# Side-chain swaps in a minibinder against a Yersiniaceae DUF559 protein

The surface covered on this target, a DUF559 domain-containing protein from Yersiniaceae, runs from a helix with exposed aromatic side chains to a neighbouring patch of arginines and lysines. A 74-residue minibinder lay across it with two helices.

Target sequence: MFNDSKQKELRKDLRGNLTYPEFVLWQAVRCKALGVKFRRQHGIGRYIVDFYAGEVRLVVELDGESHFSEEGMAADKIRTDFLCDSGMKVIRFTNLQVMQELPEVIEHLRCEIVRRKTMLTF

Starting binder: SREELEEELEDLKEDVRDYEQLIRTVAAFEARIAAGEKLSPEDRQEYEYYKNGLVVEYPATKERYEKLKARLQQ

Predicted structure:
Amino acid sequence: MFNDSKQKELRKDLRGNLTYPEFVLWQAVRCKALGVKFRRQHGIGRYIVDFYAGEVRLVVELDGESHFSEEGMAADKIRTDFLCDSGMKVIRFTNLQVMQELPEVIEHLRCEIVRRKTMLTF
Amino acid sequence: SREELEEELEDLKEDVRDYEQLIRTVAAFEARIAAGEKLSPEDRQEYEYYKNGLVVEYPATKERYEKLKARLQQ
């Protein structure tokens, strides 16, 4: 049912609502649950990123189905290169990873946050 | 610190806004059901998840927001 889910996700974006996977991930990272403050839909240059933890300069993005096409992957590379040139680390998860593998997503984020805190302390 | 509490207040304000938008989203699901639509499994899962958040998480989030707002206005 990718078409139905994709249409619903687009309608929510047009009305300013979080997508369902975005809401699920937000509930897991909000209120410094992973030890750093995350912000949603944060502006960095010309881009608005899904989630951003400024203390560790970490960007987290959830990719829908369009990100797996050649056009989507090329646009993702340009966006990622800009963010990395701006000093950010970018981690991408699929919507399915959030919905089906949330513990693994959270552990990945936890490990990355620890690594970056160690790097920034030196 | 007061700065940390003010940051928390802004986060809570956004969370409350999100939950209050979800009230409208859930009402839209319920209107579809009342009109006789059988939700897809994916829509049913989303609807149930939002409803649970509105019942379980939203009241506490709003209470924390209101208490912290009042505290910082003193």

All structures and outcomes here were computed by predicting each complex and assessing its interface, and none was confirmed by experiment. Each variant carried swaps in the parent, meaning the best binder design up to that point.

## 1. Glu46Tyr

Glu46, on binder helix 2, rested against target Tyr20. With tyrosine there, the design was a poorer predicted binder. It could not be placed reliably on the target, so crowding between the two rings is only a possible explanation.

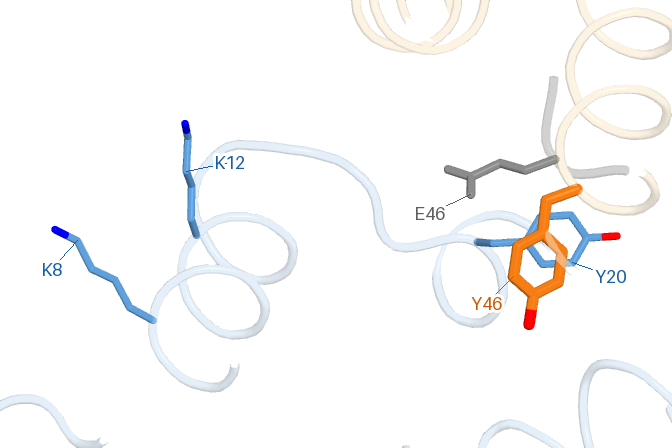
Glu46Tyr near target Lys8, Lys12 and Tyr20, with the old side chain gray, the new one orange and target residues blue. These views use one predicted model apiece and draw its polar contacts as dashes; the description keeps to bonds found in a majority of the models.

## 2. Gln45Ala + Glu46Asn

Both helix 2 residues met target Tyr20, Gln45 only glancingly. The modelled interface deteriorated, leaving no dependable binding geometry. Shorter side chains may have left the ring less covered, though neither swap was tested alone.

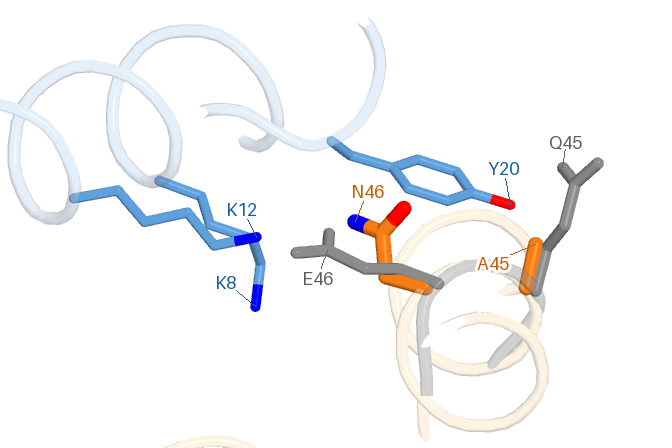
Gln45Ala + Glu46Asn laid onto the parent's pose, with target Lys8, Lys12 and Tyr20.

## 3. Tyr49Met

Tyr49, on helix 2, lay across target Tyr20, Phe23 and Val24. Methionine made a poorer predicted binder, with uncertain placement. A flexible hydrophobic chain probably cannot replace a broad, rigid ring on this patch.

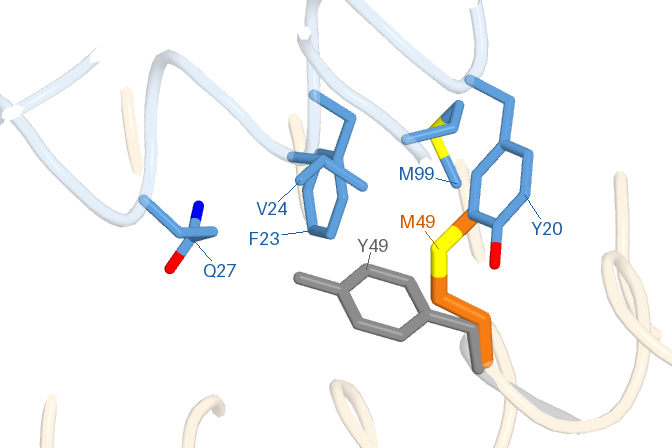
Tyr49Met laid onto the parent's pose, with target Tyr20, Phe23 and Val24.

## 4. Asp11Trp + Asp43Gln

Asp11, on helix 1, formed a salt bridge with target Lys37, while Asp43, on helix 2, had no consistent partner. The modelled interface deteriorated, and no new contacts could be trusted. Trading a charge pair for a bulky indole is a plausible cause, although Asp43Gln may have contributed.

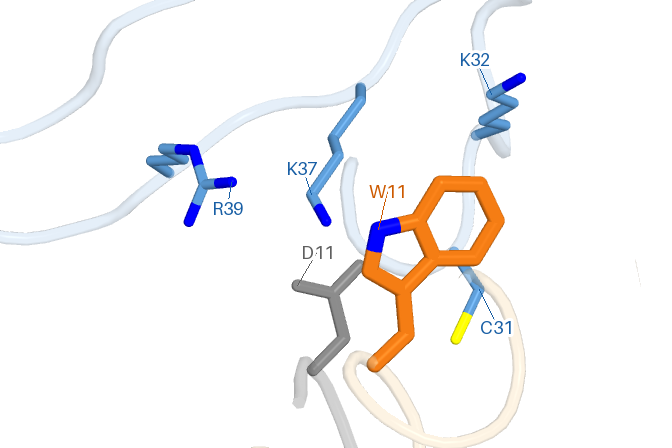
Asp11Trp beside target Cys31, Lys32, Lys37 and Arg39.

## 5. Asp11Ser + Gln21Gly

Serine replaced the aspartate paired with target Lys37, and glycine replaced a helix 1 glutamine that grazed target Gly16 and Asn17. This was a poorer predicted binder, without a settled position. The missing charge could explain it, as could glycine loosening the helix.

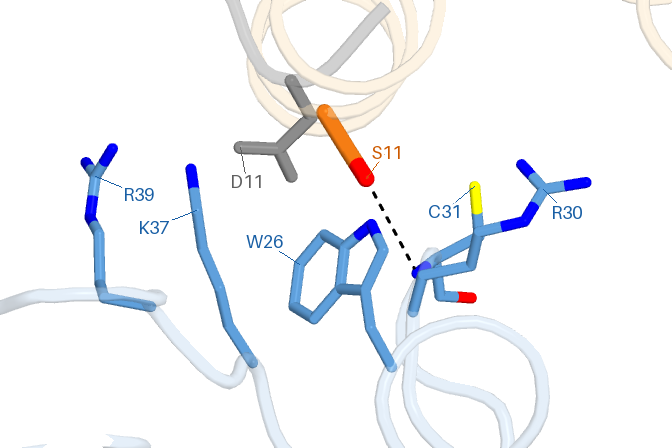
Asp11Ser with target Arg30, Cys31, Lys37 and Arg39.

## 6. Asp18Glu + Leu22Trp

On helix 1, Asp18 paired with target Arg40 and Leu22 leaned on target Phe23. When both were enlarged, the modelled interface deteriorated. There may be little spare room here, but the docking was too uncertain to show a clash.

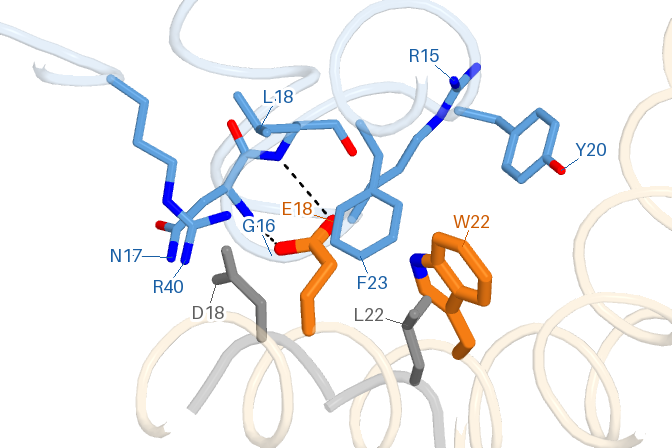
Asp18Glu + Leu22Trp with target Asn17, Tyr20, Phe23 and Arg40.

## 7. Asp15Glu + Glu46Ala

Asp15, on helix 1, hydrogen-bonded to target Trp26 and paired with target Arg30, while binder Glu46 covered target Tyr20. The variant was a poorer predicted binder and lacked a reliable pose. Together with the earlier swaps at 46, this suggested that glutamate suited that site, without excluding a cost from Asp15Glu.

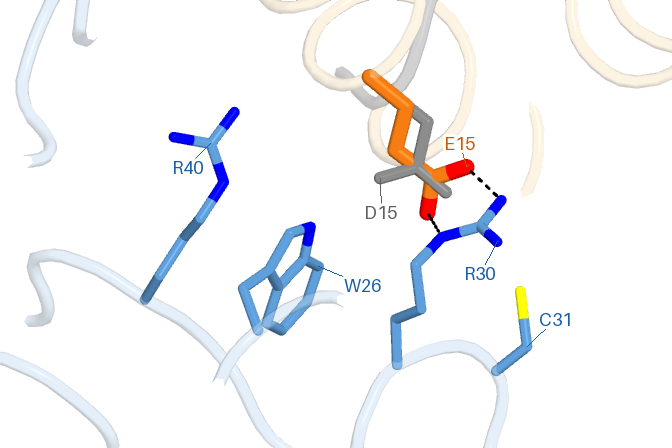
Asp15Glu among target Trp26, Arg30, Cys31 and Arg40.

## 8. Gln45Tyr

Binder Gln45 only brushed target Tyr20. Tyrosine left predicted binding about the same, and the parent stayed. The variant's placement was uncertain, so there was no evidence that the rings stacked.

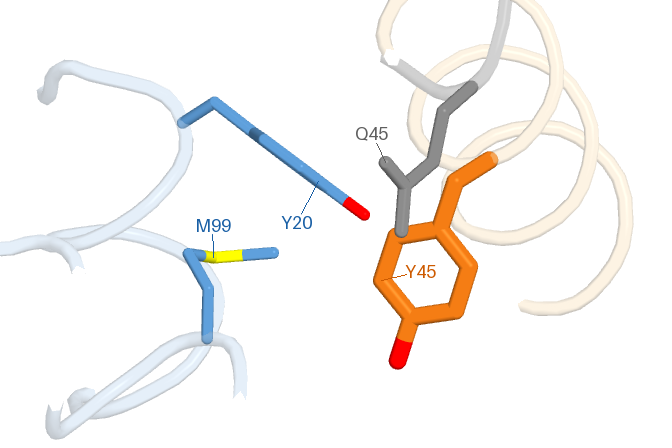
Gln45Tyr near target Tyr20 and Met99.

## 9. Glu14Gln + Gln45Ala

Glu14, on helix 1, made a salt bridge to target Arg40, and binder Gln45 skimmed target Tyr20. The pair gave a comparable predicted binder and was not kept. Neither original side chain seemed essential, although the new geometry remained unresolved.

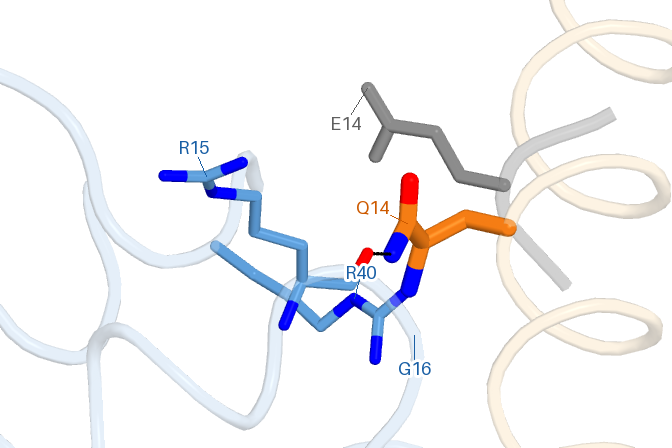
Glu14Gln with target Arg15, Gly16 and Arg40.

## 10. Gln45Tyr + Tyr49Met

This added a ring at the edge of target Tyr20 and removed the one spanning target Tyr20, Phe23 and Val24. The modelled interface deteriorated, with no trustworthy pose. A tyrosine one helical turn away apparently could not stand in for binder Tyr49.

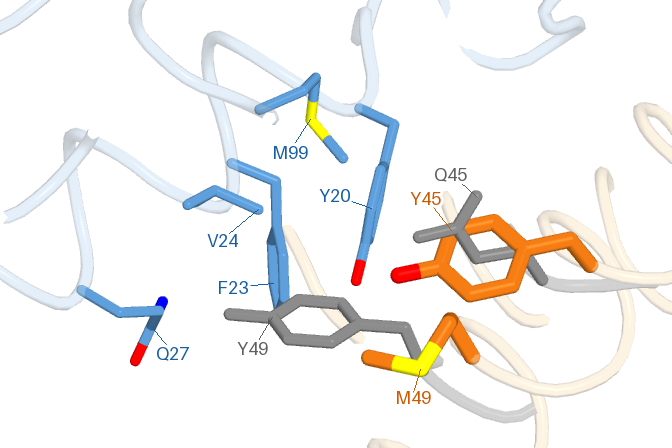
Gln45Tyr + Tyr49Met with target Tyr20, Phe23, Val24 and Met99.

## 11. Glu14Gln

Here the glutamate paired with target Arg40 was neutralized on its own. Predicted binding was essentially unchanged, so the starting design remained the parent.

Gln14 scarcely reached target Arg40, but the binder shifted. Its Asp11 and Glu57 gained salt bridges to target Arg39 and Arg30, respectively, and its Gln21 settled against target Asn17. These contacts may have offset the lost charge pair.

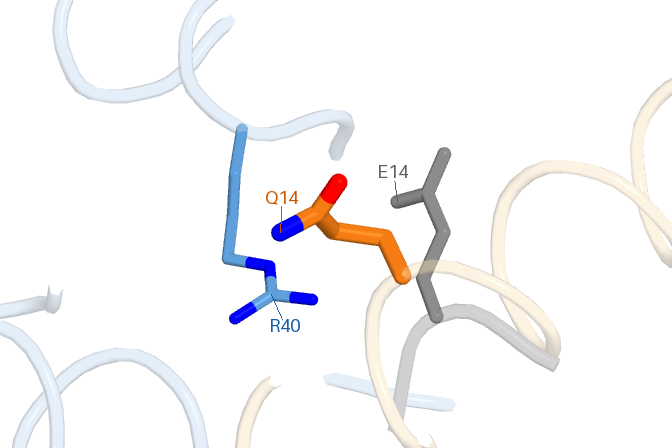
Glu14Gln beside target Arg40.

## 12. Asp15Trp + Asp18Gln

Binder Asp15 engaged target Trp26 and Arg30, and binder Asp18 engaged target Arg40. Replacing both produced a poorer predicted binder that could not be docked with confidence. Losing both acids opposite a basic patch may have been costly, as may the tryptophan's bulk.

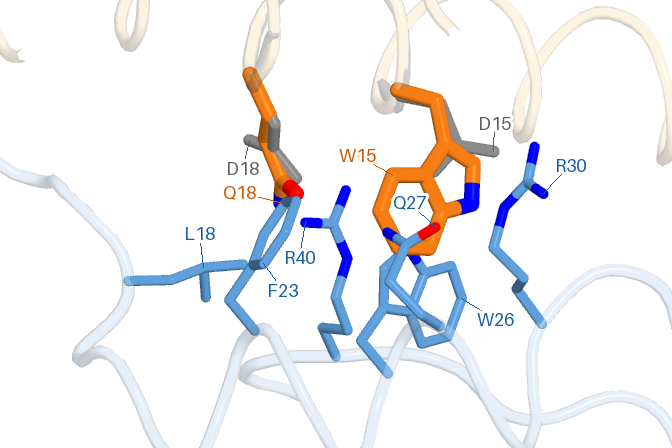
Asp15Trp + Asp18Gln laid onto the parent's pose, with target Trp26, Arg30 and Arg40.

## 13. Leu54Pro

Leu54, on helix 2, had no persistent contact with the target. With proline, the modelled interface improved, and this variant became the parent.

The binder shifted, with Pro54 sitting against target Phe23 and binder Asp15 losing its hydrogen bond to target Trp26. Proline lacks a backbone amide hydrogen and often bends helices, so a local distortion may have brought its compact ring onto the phenylalanine.

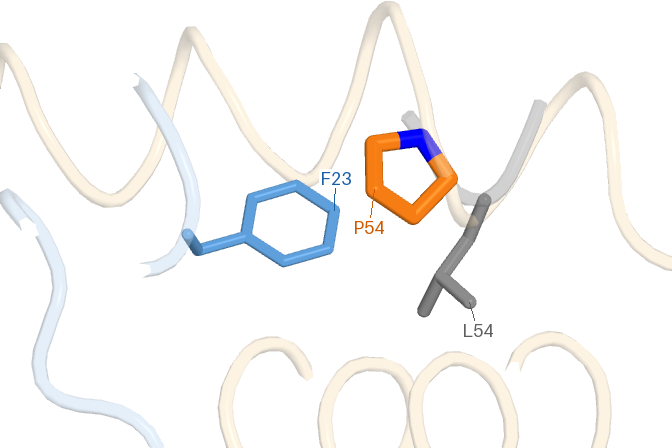
Leu54Pro beside target Phe23.

## 14. Tyr19Phe

Tyr19, on helix 1, had originally hydrogen-bonded to target Gln27, but in the new parent it only grazed that residue and target Phe23. Removing its hydroxyl gave a similar predicted binder, and the parent was retained. Phe19 packed against target Phe23, and the hydroxyl appeared dispensable in this pose.

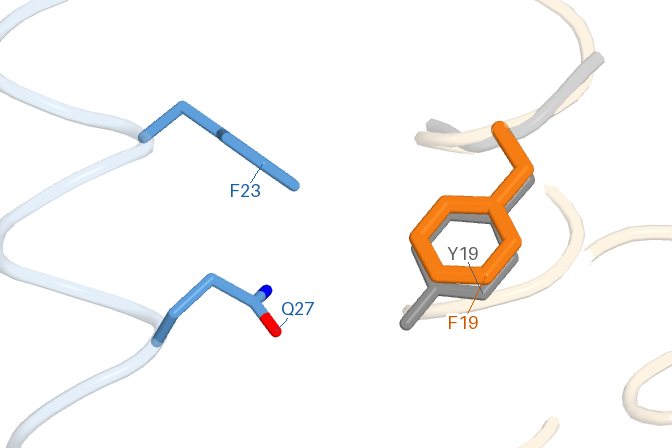
Tyr19Phe with target Phe23 and Gln27.

## 15. Asp15Gln + Tyr19Phe

Binder Asp15 still formed a salt bridge with target Arg30, while Tyr19 lightly touched target Phe23 and Gln27. The combination was a better predicted binder, and both swaps were carried forward.

Gln15 hydrogen-bonded to target Gln27 and lay against target Arg30. Phe19 only brushed target Phe23, and binder Glu14 gained packing on target Arg40. Since Tyr19Phe alone had been neutral, the gain probably came from the longer, uncharged amide at 15, perhaps helped by removal of the nearby hydroxyl.

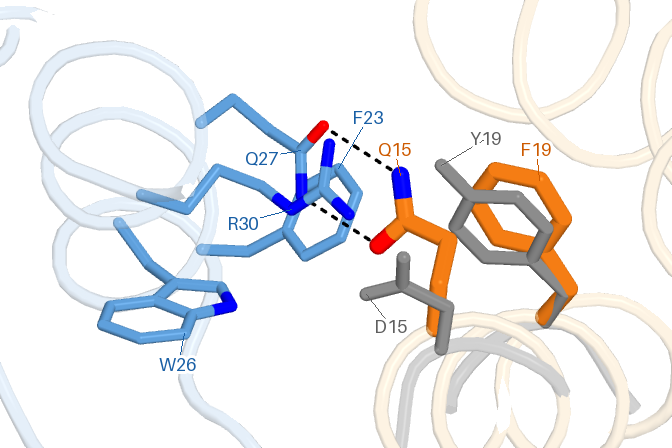
Asp15Gln + Tyr19Phe with target Phe23, Trp26, Gln27 and Arg30.

## 16. Gln45Phe + Tyr49Glu

Binder Gln45 now rested on target Tyr20, and Tyr49 still spanned target Tyr20, Phe23 and Val24. The modelled interface deteriorated.

Phe45 kept the contact with target Tyr20. Glu49 packed against and hydrogen-bonded to that same tyrosine, but no longer covered target Phe23 or Val24. That lost nonpolar contact is the likeliest cause, in keeping with Tyr49Met.

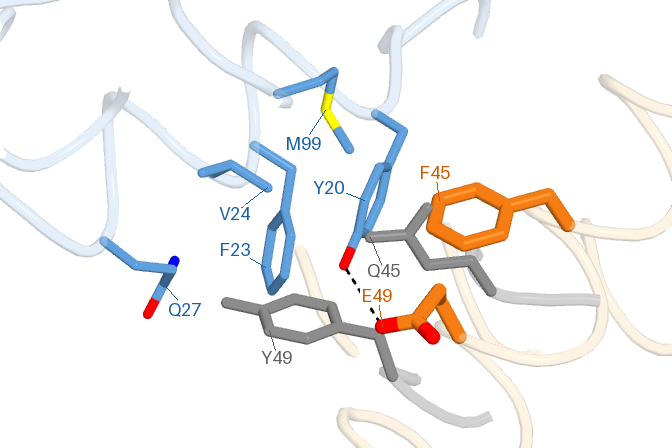
Gln45Phe + Tyr49Glu with target Tyr20, Phe23 and Val24.

## 17. Glu14Gln + Leu22Ala

Binder Glu14 lay against target Trp26 and Arg40, forming a salt bridge with the latter, and binder Leu22 touched target Phe23. This variant was a far better predicted binder, and both swaps were kept.

Gln14 still packed against target Arg40, Ala22 made no lasting contact, and binder Asp18 gained packing on target Phe23. Trimming position 22 may have let helix 1 seat more closely, which would fit the poorer variant containing Leu22Trp. However, Leu22Ala was never isolated, and Glu14Gln had been tested alone only in an earlier parent. The contacts do not fully explain so large a gain.

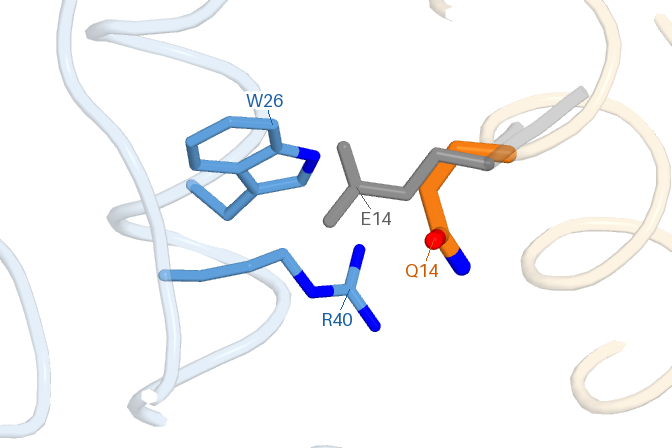
Glu14Gln with target Trp26 and Arg40.

## The resulting design

The best design carried Glu14Gln + Asp15Gln + Tyr19Phe + Leu22Ala + Leu54Pro. It was a far better predicted binder than the start, with a confidently modelled interface.

Final binder: SREELEEELEDLKQQVRDFEQAIRTVAAFEARIAAGEKLSPEDRQEYEYYKNGPVVEYPATKERYEKLKARLQQ

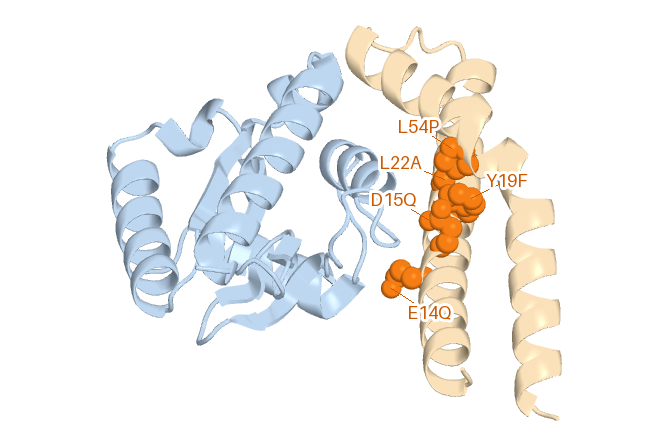
The whole final complex, with the target pale blue, the binder pale orange and side chains differing from the start as orange spheres.

## What this target wants from a binder

The predictions favored close coverage of target Tyr20, Phe23 and Val24. Binder Tyr49 spanned that patch and Tyr50 met both rings. Binder Gln45 and Glu46 covered target Tyr20, while binder Asp18, Phe19 and Pro54 gathered around target Phe23, alongside a small alanine at 22.

Opposite the basic patch, they favored a mixture of acids and amides. Binder Glu7 and Asp11 paired with target Lys37, and binder Asp18 with target Arg40. Neutral Gln14 rested on that arginine, and Gln15 hydrogen-bonded to target Gln27 and Arg30. Binder Glu7 and Tyr50 were never varied, so their roles rest on contacts alone.

The predictions argued most directly against losing the ring at binder position 49 or putting tyrosine at 46. Paired swaps also cautioned against removing the acid at 11, altering Asp18, or placing tryptophan at 11, 15 or 22.